# Tuning a minibinder against a YbaK/EbsC family protein

The target is a YbaK/EbsC family protein from Weissella confusa: MIAGYAGTRTKTLLLNNSNKTEYYLVVMSDNVRLDLKKFQSTVQSTRLSMASPERLKIKLGVTPGSVSIFGLLNNVDHDVHVYFDEQIVSTETLVFHPNDNTQTWFIKTGDVMKFVQEMGFEPNVVAL

The starting binder has 63 residues: MEESRAVRIFKKFLKIFGLDDVEVKPPSDNSKYLEVSYKGKTYRIEDNLLNVISFIFELIREQ

A model of the two together, with the target as the first chain:
């Protein structure tokens, strides 16, 4: 824990299906690897893969290393499905690095959920 | 002529998070800064999406 600060460090991944018609934004602890097969089963999707840098720019207006839920501000097609790992939502504060570790943002979990909802997305919580 | 995207998002966040005591003036055509008035102080922040989001969450944290 950094002195005087408490929060759960997160990472954010964008996945897409093979024909790029469905996108999944996954927010999870930065020290856990995503089990793609388990996630595919959970969301009842076909094969998923990590979105290319081109897809990141088109769907979220971000580059690799700067992926975050704030990219939802750029998702004009509303074709990104948002998922949070239940393990991180049980904590009060989430830690984001939206600018490739040049900045650290501490945001209350409730405010993160409110942001997602108010932007018109469902903040799905699942076991990852 | 049009409000920048960052200003539109700023105003949206103010509404979402109930920040009634915050006012934002968009930049003029020749300015890259927007002005934010909060608790009697005026701040100039770059009209840039990340700067706007960072500033907004600082305001929310102070509530």
């Amino acid at each position: 824990m950094i002195a005087g600060y408490a929060g759960t460090r997160t990472k954010t991944l964008l996945l897409n299906n093979s024909n790029k018609t469905e996108y999944y934004l996954v927010v999870m602890s930065d020290n856990v690897r995503l089990d793609l097969k388990k996630f595919q089963s959970t969301v009842q999707s076909t094969r998923l893969s990590m979105a290319s840098p081109e897809r990141l720019k088109i769907k979220l207006g971000v580059t690799p290393g700067s992926v975050s839920i704030f990219g939802l501000l750029n998702n004009v097609d509303h074709d990104v499905h948002v998922y949070f790992d239940e393990q991180i939502v049980s904590t009060e504060t989430l830690v984001f690095h939206p600018n490739d570790n040049t900045q650290t943002w501490f945001i209350k979990t409730g405010d993160v959920m409110k942001f997602v909802q108010e932007m018109g997305f469902e903040p799905n919580v699942v076991a990852l | 002529m049009e409000e920048s995207r960052a200003v539109r998002i700023f105003k949206k966040f103010l509404k979402i998070f109930g920040l009634d005591d915050v006012e934002v003036k968009p930049p003029s055509d020749n300015s890259k800064y927007l002005e934010v008035s909060y608790k009697g102080k005026t701040y100039r922040i770059e009209d840039n999406l990340l700067n706007v989001i960072s500033f907004i969450f600082e305001l929310i944290r102070e509530q």

Two binder helices lie against the target. The site offers them the hydrophobic side chains of F70, L73, W105, I107, F115 and M119, along with polar N74 and charged D111, K114 and E118.

All structures and binding outcomes here are computed, not measured. Each step alters the parent sequence, meaning the best design so far, and changes always refer to binder residues.

## 1. F57D

Binder F57, on helix 2, rests against target F70 and I107. With F57D, would the modelled complex be more or less stable?

Result: Less stable, so the parent sequence stays. No reliable binding pose emerges, probably because aspartate puts a charge where a ring covered hydrophobic surface.

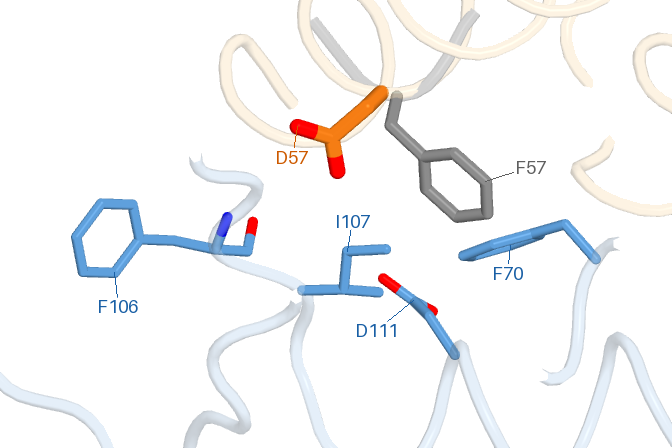
F57D laid onto the parent's pose, with the old side chain gray, the new one orange, and target F70, F106, I107 and D111 blue. These views use one predicted model apiece and draw its polar contacts as dashes; a bond that most other predictions lack is treated as absent in the text.

## 2. I53P

Binder I53, also on helix 2, touches target F70, L73 and W105. Is the I53P variant predicted to hold on more tightly?

Result: Seemingly not; its predicted grip loosens, and I53 stays. The binder cannot be placed with confidence. Proline lacks a backbone NH and likely distorts the helix.

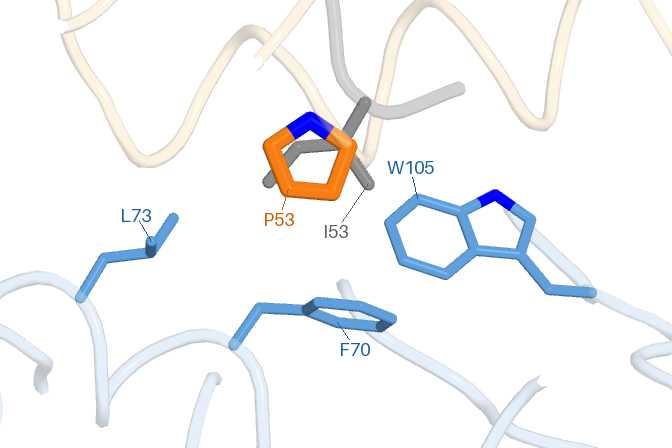
I53P beside target F70, L73 and W105.

## 3. R5N, K12Y and L49Y

On helix 1, binder R5 hydrogen-bonds to target N74 and the L73 backbone, and K12 touches target M119. On helix 2, L49 meets target L73. Would this triple variant be expected to bind more weakly than the parent sequence, or more strongly?

Result: More weakly, by prediction, and it is dropped. Its pose is uncertain, so contacts cannot say which change is responsible.

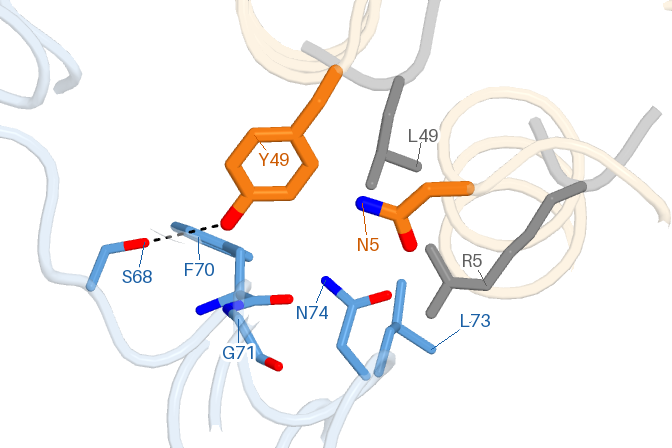
L49Y and R5N near target F70, L73 and N74.

## 4. I9L, I53H and R61V

Binder I9 leans on target L73, I53 sits among target F70, L73 and W105, and R61 hydrogen-bonds to the backbone of target F106. Should these changes go into an affinity-maturation round?

Result: No; together they seem to undermine predicted binding. No dependable pose is found. A polar histidine may suit the hydrophobic patch poorly, but its effect is not isolated.

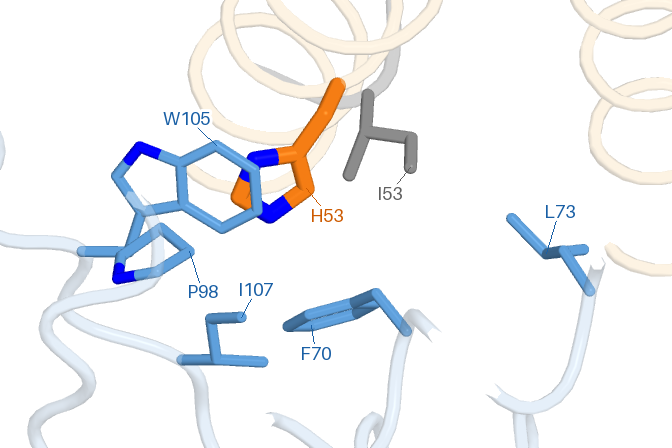
I53H laid onto the parent's pose, near target F70, L73 and W105.

## 5. R5F and F57H

Binder R5 hydrogen-bonds to target L73 and N74, while F57 covers target F70 and I107. If R5F and F57H go in, does the predicted complex gain or lose stability?

Result: It is predicted to lose stability, and neither is kept. The pose is unresolved. Losing arginine's hydrogen bonds, making position 57 more polar, or both could be responsible.

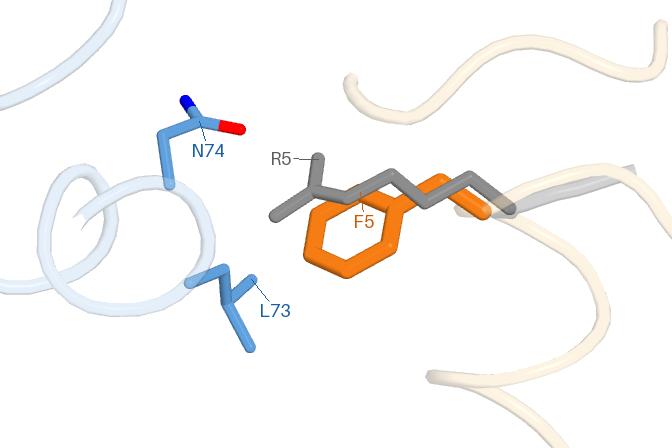
R5F laid onto the parent's pose, beside target L73 and N74.

## 6. K12R, F13K and I16A

Along helix 1, binder K12 touches target M119, F13 meets target F115, and I16 lies against target K114 and E118. Does the variant with all three changes grip more tightly in the model?

Result: Seemingly not; the modelled grip slackens, and the parent sequence stands. No trustworthy pose appears. One suspect is the lysine charge introduced beside target F115.

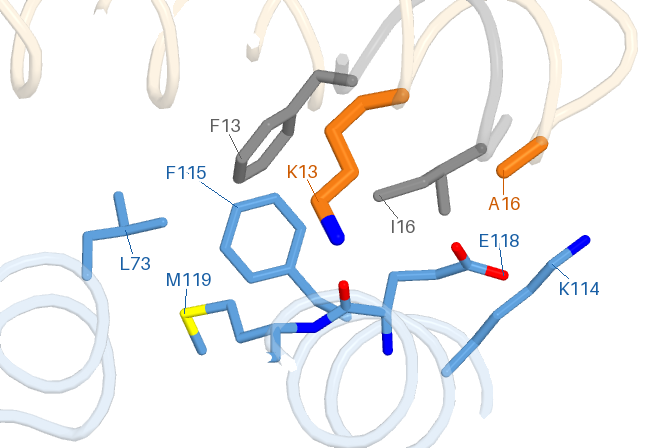
F13K and I16A near target K114, F115, E118 and M119.

## 7. K12R and I16A

Binder K12 again starts against target M119, and I16 against target K114 and E118, but F13 is left alone. Is predicted binding weaker or stronger with just K12R and I16A?

Result: Stronger, the prediction suggests, and this becomes the parent sequence. Binder R12 forms a salt bridge with target E118 and hydrogen-bonds to its backbone. Binder A16 still touches E118 and keeps a backbone hydrogen bond to target K114. Binder F13 gains contact with target E118, and F57 with target F115.

The salt bridge plausibly helps, though neither change is tested alone. The comparison does single out F13K as the liability in step 6.

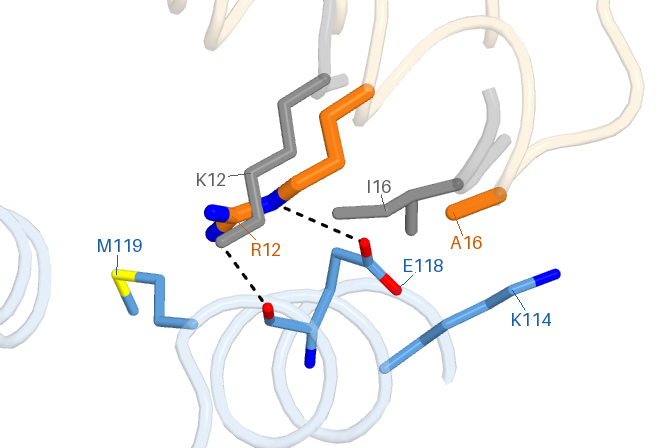
I16A and K12R beside target K114, E118 and M119.

## 8. R12I

Binder R12 now pairs with target E118. Does R12I belong in an affinity-maturation round?

Result: No; it is predicted to undermine binding. The pose becomes uncertain, perhaps because isoleucine has neither the reach nor the positive charge that arginine and lysine offer near that glutamate.

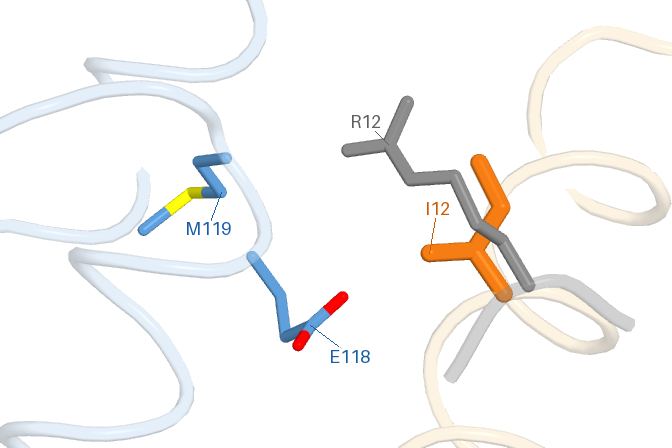
R12I beside target E118 and M119.

## 9. A16E

Binder A16 touches target E118 and bonds through its backbone to target K114. Would A16E make the computed complex more or less stable?

Result: Less stable in the model, so alanine stays. Binder E16 keeps the backbone bond and contacts both target residues, but brings its negative charge close to E118. Repulsion is the likely cost.

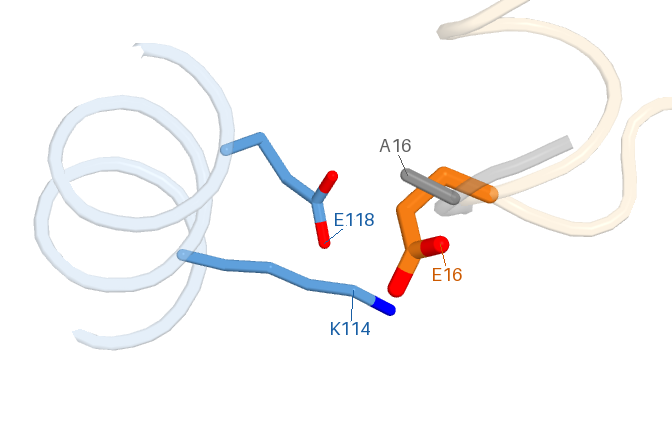
A16E beside target K114 and E118.

## 10. R5P, F13L and A16R

Binder R5 hydrogen-bonds to target L73 and N74, F13 touches target F115 and E118, and A16 meets target K114 and E118. Is a tighter hold expected with all three replaced?

Result: Seemingly not; the predicted hold loosens, and the set is discarded. There is no reliable pose to explain it, although proline could disturb helix 1.

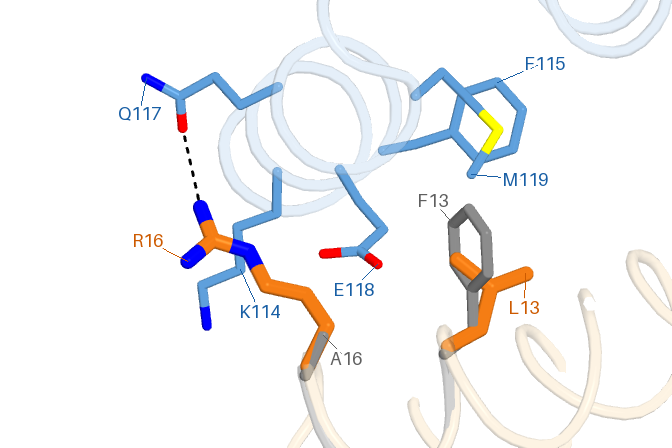
A16R and F13L near target K114, F115, E118 and M119.

## 11. S54F

Binder S54, on helix 2, lies against target W105. Would the S54F variant be predicted to bind more weakly than the parent sequence, or more strongly?

Result: More strongly, by prediction, and the change is carried forward. Binder F54 still meets target W105, and F57 gains contact with target D111. A large nonpolar side chain probably covers the tryptophan better than serine does.

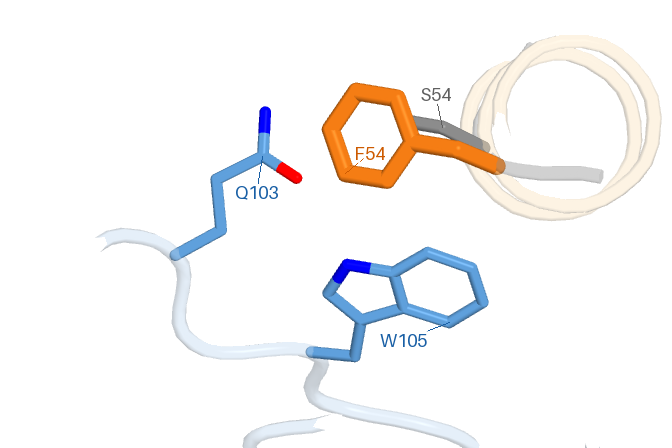
S54F beside target Q103 and W105.

## 12. F54L

Binder F54 now rests on target W105. Should F54L go into affinity maturation?

Result: Optional; predicted binding seems unaffected, and the parent sequence keeps F54. Leucine reaches target F70, P98 and W105. Binder L50 gains target F70, while I53 loses target W105. An aromatic ring therefore appears dispensable at position 54.

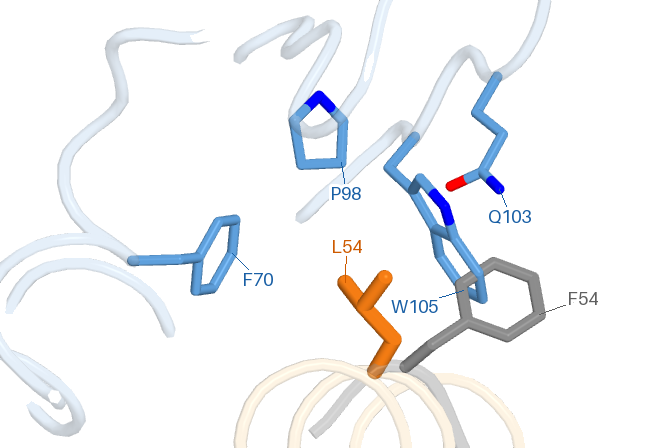
F54L among target F70, P98, Q103 and W105.

## 13. F17Y and F54V

Binder F17, on helix 1, lies against target D111 and K114, and F54 against target W105. With F17Y and F54V, is the modelled complex more or less stable?

Result: Far less stable, according to the prediction, and both are dropped. Binder Y17 keeps its neighbours and adds a hydrogen bond to the target D111 backbone, while V54 still touches target W105. These contacts do not explain so large a loss, and either change could cause it.

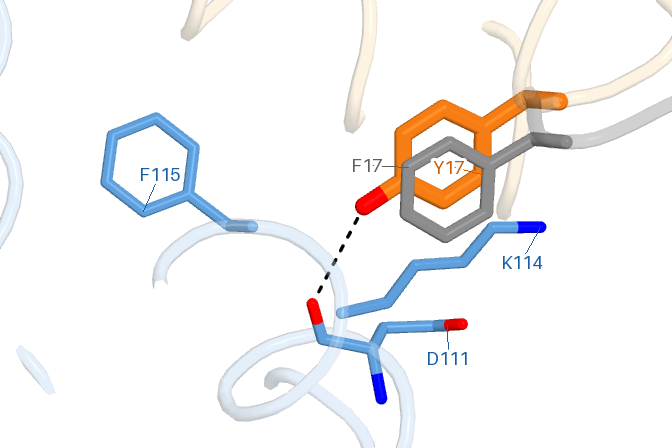
F17Y beside target D111, K114 and F115.

## 14. L49K

Binder L49 leans on target L73. Does the L49K variant hold the target more tightly in the model?

Result: Seemingly yes; its predicted grip tightens, and K49 joins the parent sequence. Lysine still touches target L73 and adds hydrogen bonds to its backbone and to target N74. Binder I9 picks up contact with target L73, and L50 with target F70. Meanwhile binder R5 loses its bond to the L73 backbone, and F57 loses target F115.

Lysine likely suits this spot because its carbon chain can pack while its tip reaches polar partners.

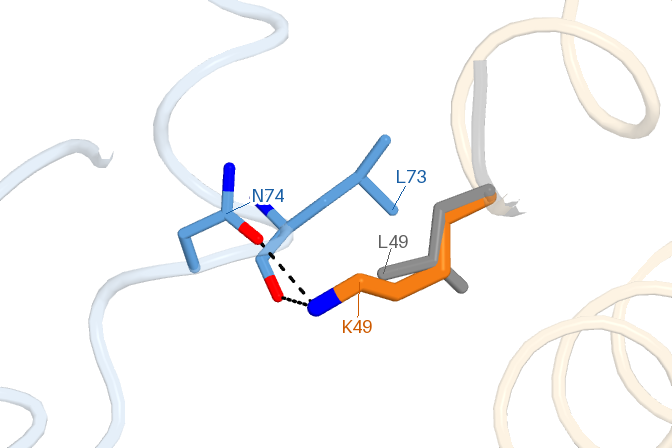
L49K beside target L73 and N74.

## 15. F13M, P26V and I60L

Binder F13 contacts target F115, E118 and M119. Binder P26 sits in a loop with no consistent target contact, and I60, on helix 2, only grazes target D111. Is predicted binding weaker or stronger after these changes?

Result: Stronger, the model suggests, and all three are kept. Binder M13 retains the same partners, V26 makes no lasting contact, and L60 brushes target K108 and D111. Binder F57 regains target F115, while R12 stops packing against target E118. Flexible methionine may fit better, but no single change can be credited.

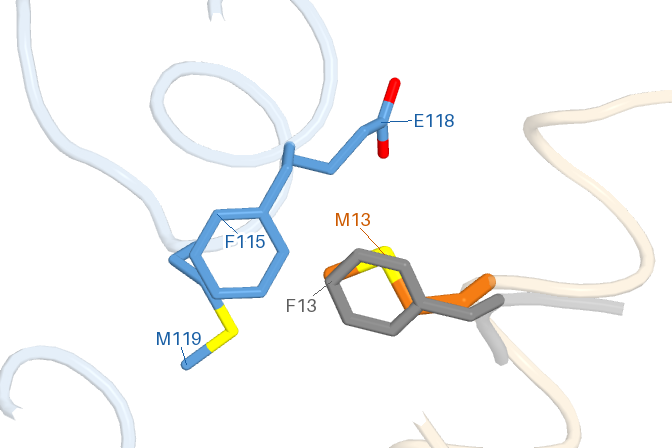
F13M beside target F115, E118 and M119.

## 16. I9V and I53L

Binder I9 touches target L73, and I53 nestles among target F70, L73, W105 and F115. Are I9V and I53L worth taking into affinity maturation?

Result: Optional; computed binding is about the same, so the parent sequence stays. Both positions keep their partners. Binder R12 regains packing with target E118, and L60 engages target K108 and D111. However, binder K49 loses its bond to the target L73 backbone, and L50 loses target F70. These shifts may cancel out.

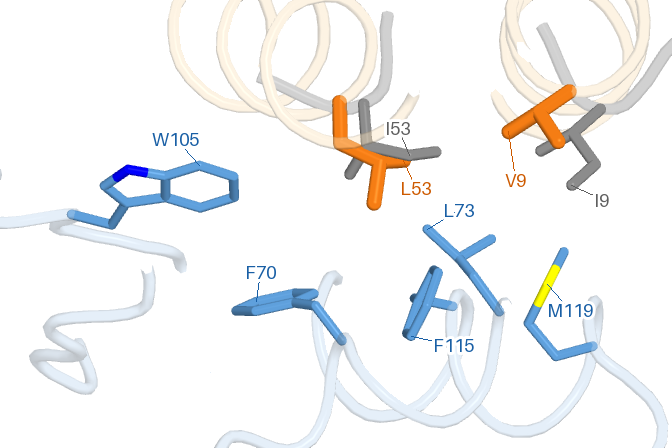
I53L and I9V near target F70, L73, W105 and F115.

## 17. F57W and R61H

Binder F57 is surrounded by target F70, W105, I107, D111 and F115, while R61 only skims target F106. Would F57W and R61H leave the predicted complex more or less stable?

Result: Far less stable in the model, and neither is kept. No credible pose is found. Tryptophan may be too bulky for this space, though R61H could contribute.

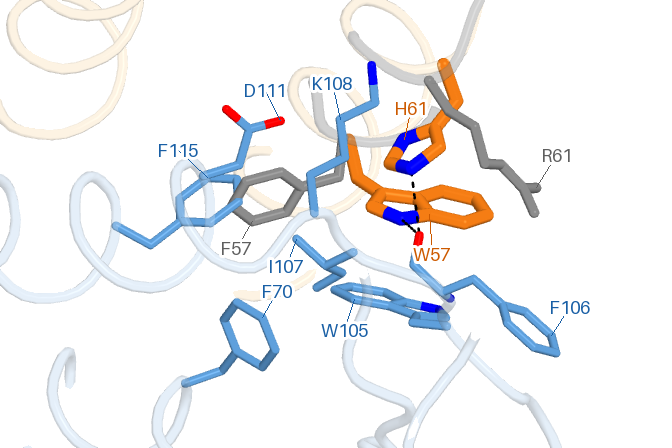
F57W and R61H near target F70, W105, F106, I107 and F115.

## What the predictions favor

The best design comes from step 15 and carries K12R, F13M, I16A, P26V, L49K, S54F and I60L. Its interface is modelled with confidence, and it is predicted to bind far better than the start.

Its sequence is: MEESRAVRIFKRMLKAFGLDDVEVKVPSDNSKYLEVSYKGKTYRIEDNKLNVIFFIFELLREQ

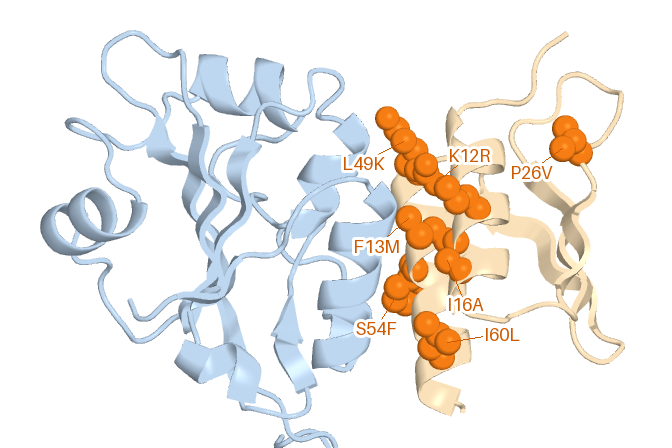
The whole final complex, with the target pale blue, the binder pale orange, and side chains that differ from the start as orange spheres.

The predictions favor a hydrophobic face on helix 2, where binder L50, I53, F54 and F57 cover the patch around target F70 and W105. Position 57 does best with phenylalanine among the residues tried. Position 54 accepts phenylalanine or leucine, and position 53 appears to tolerate leucine as well as isoleucine. Next to this face, lysine at 49 supplies hydrogen bonds to target L73 and N74.

On helix 1, they favor an aliphatic residue at 9 against target L73, methionine or phenylalanine at 13 against target F115, alanine at 16, and the retained phenylalanine at 17 beside target D111 and K114. Arginine at 12 is preferred to isoleucine, although it is not among the final design's main contacts.

They disfavor proline at binder position 53, aspartate at 57, lysine at 13, and glutamate at 16 beside target E118. The largest predicted losses come from F17Y with F54V and from F57W with R61H, so even combinations that look chemically mild deserve caution.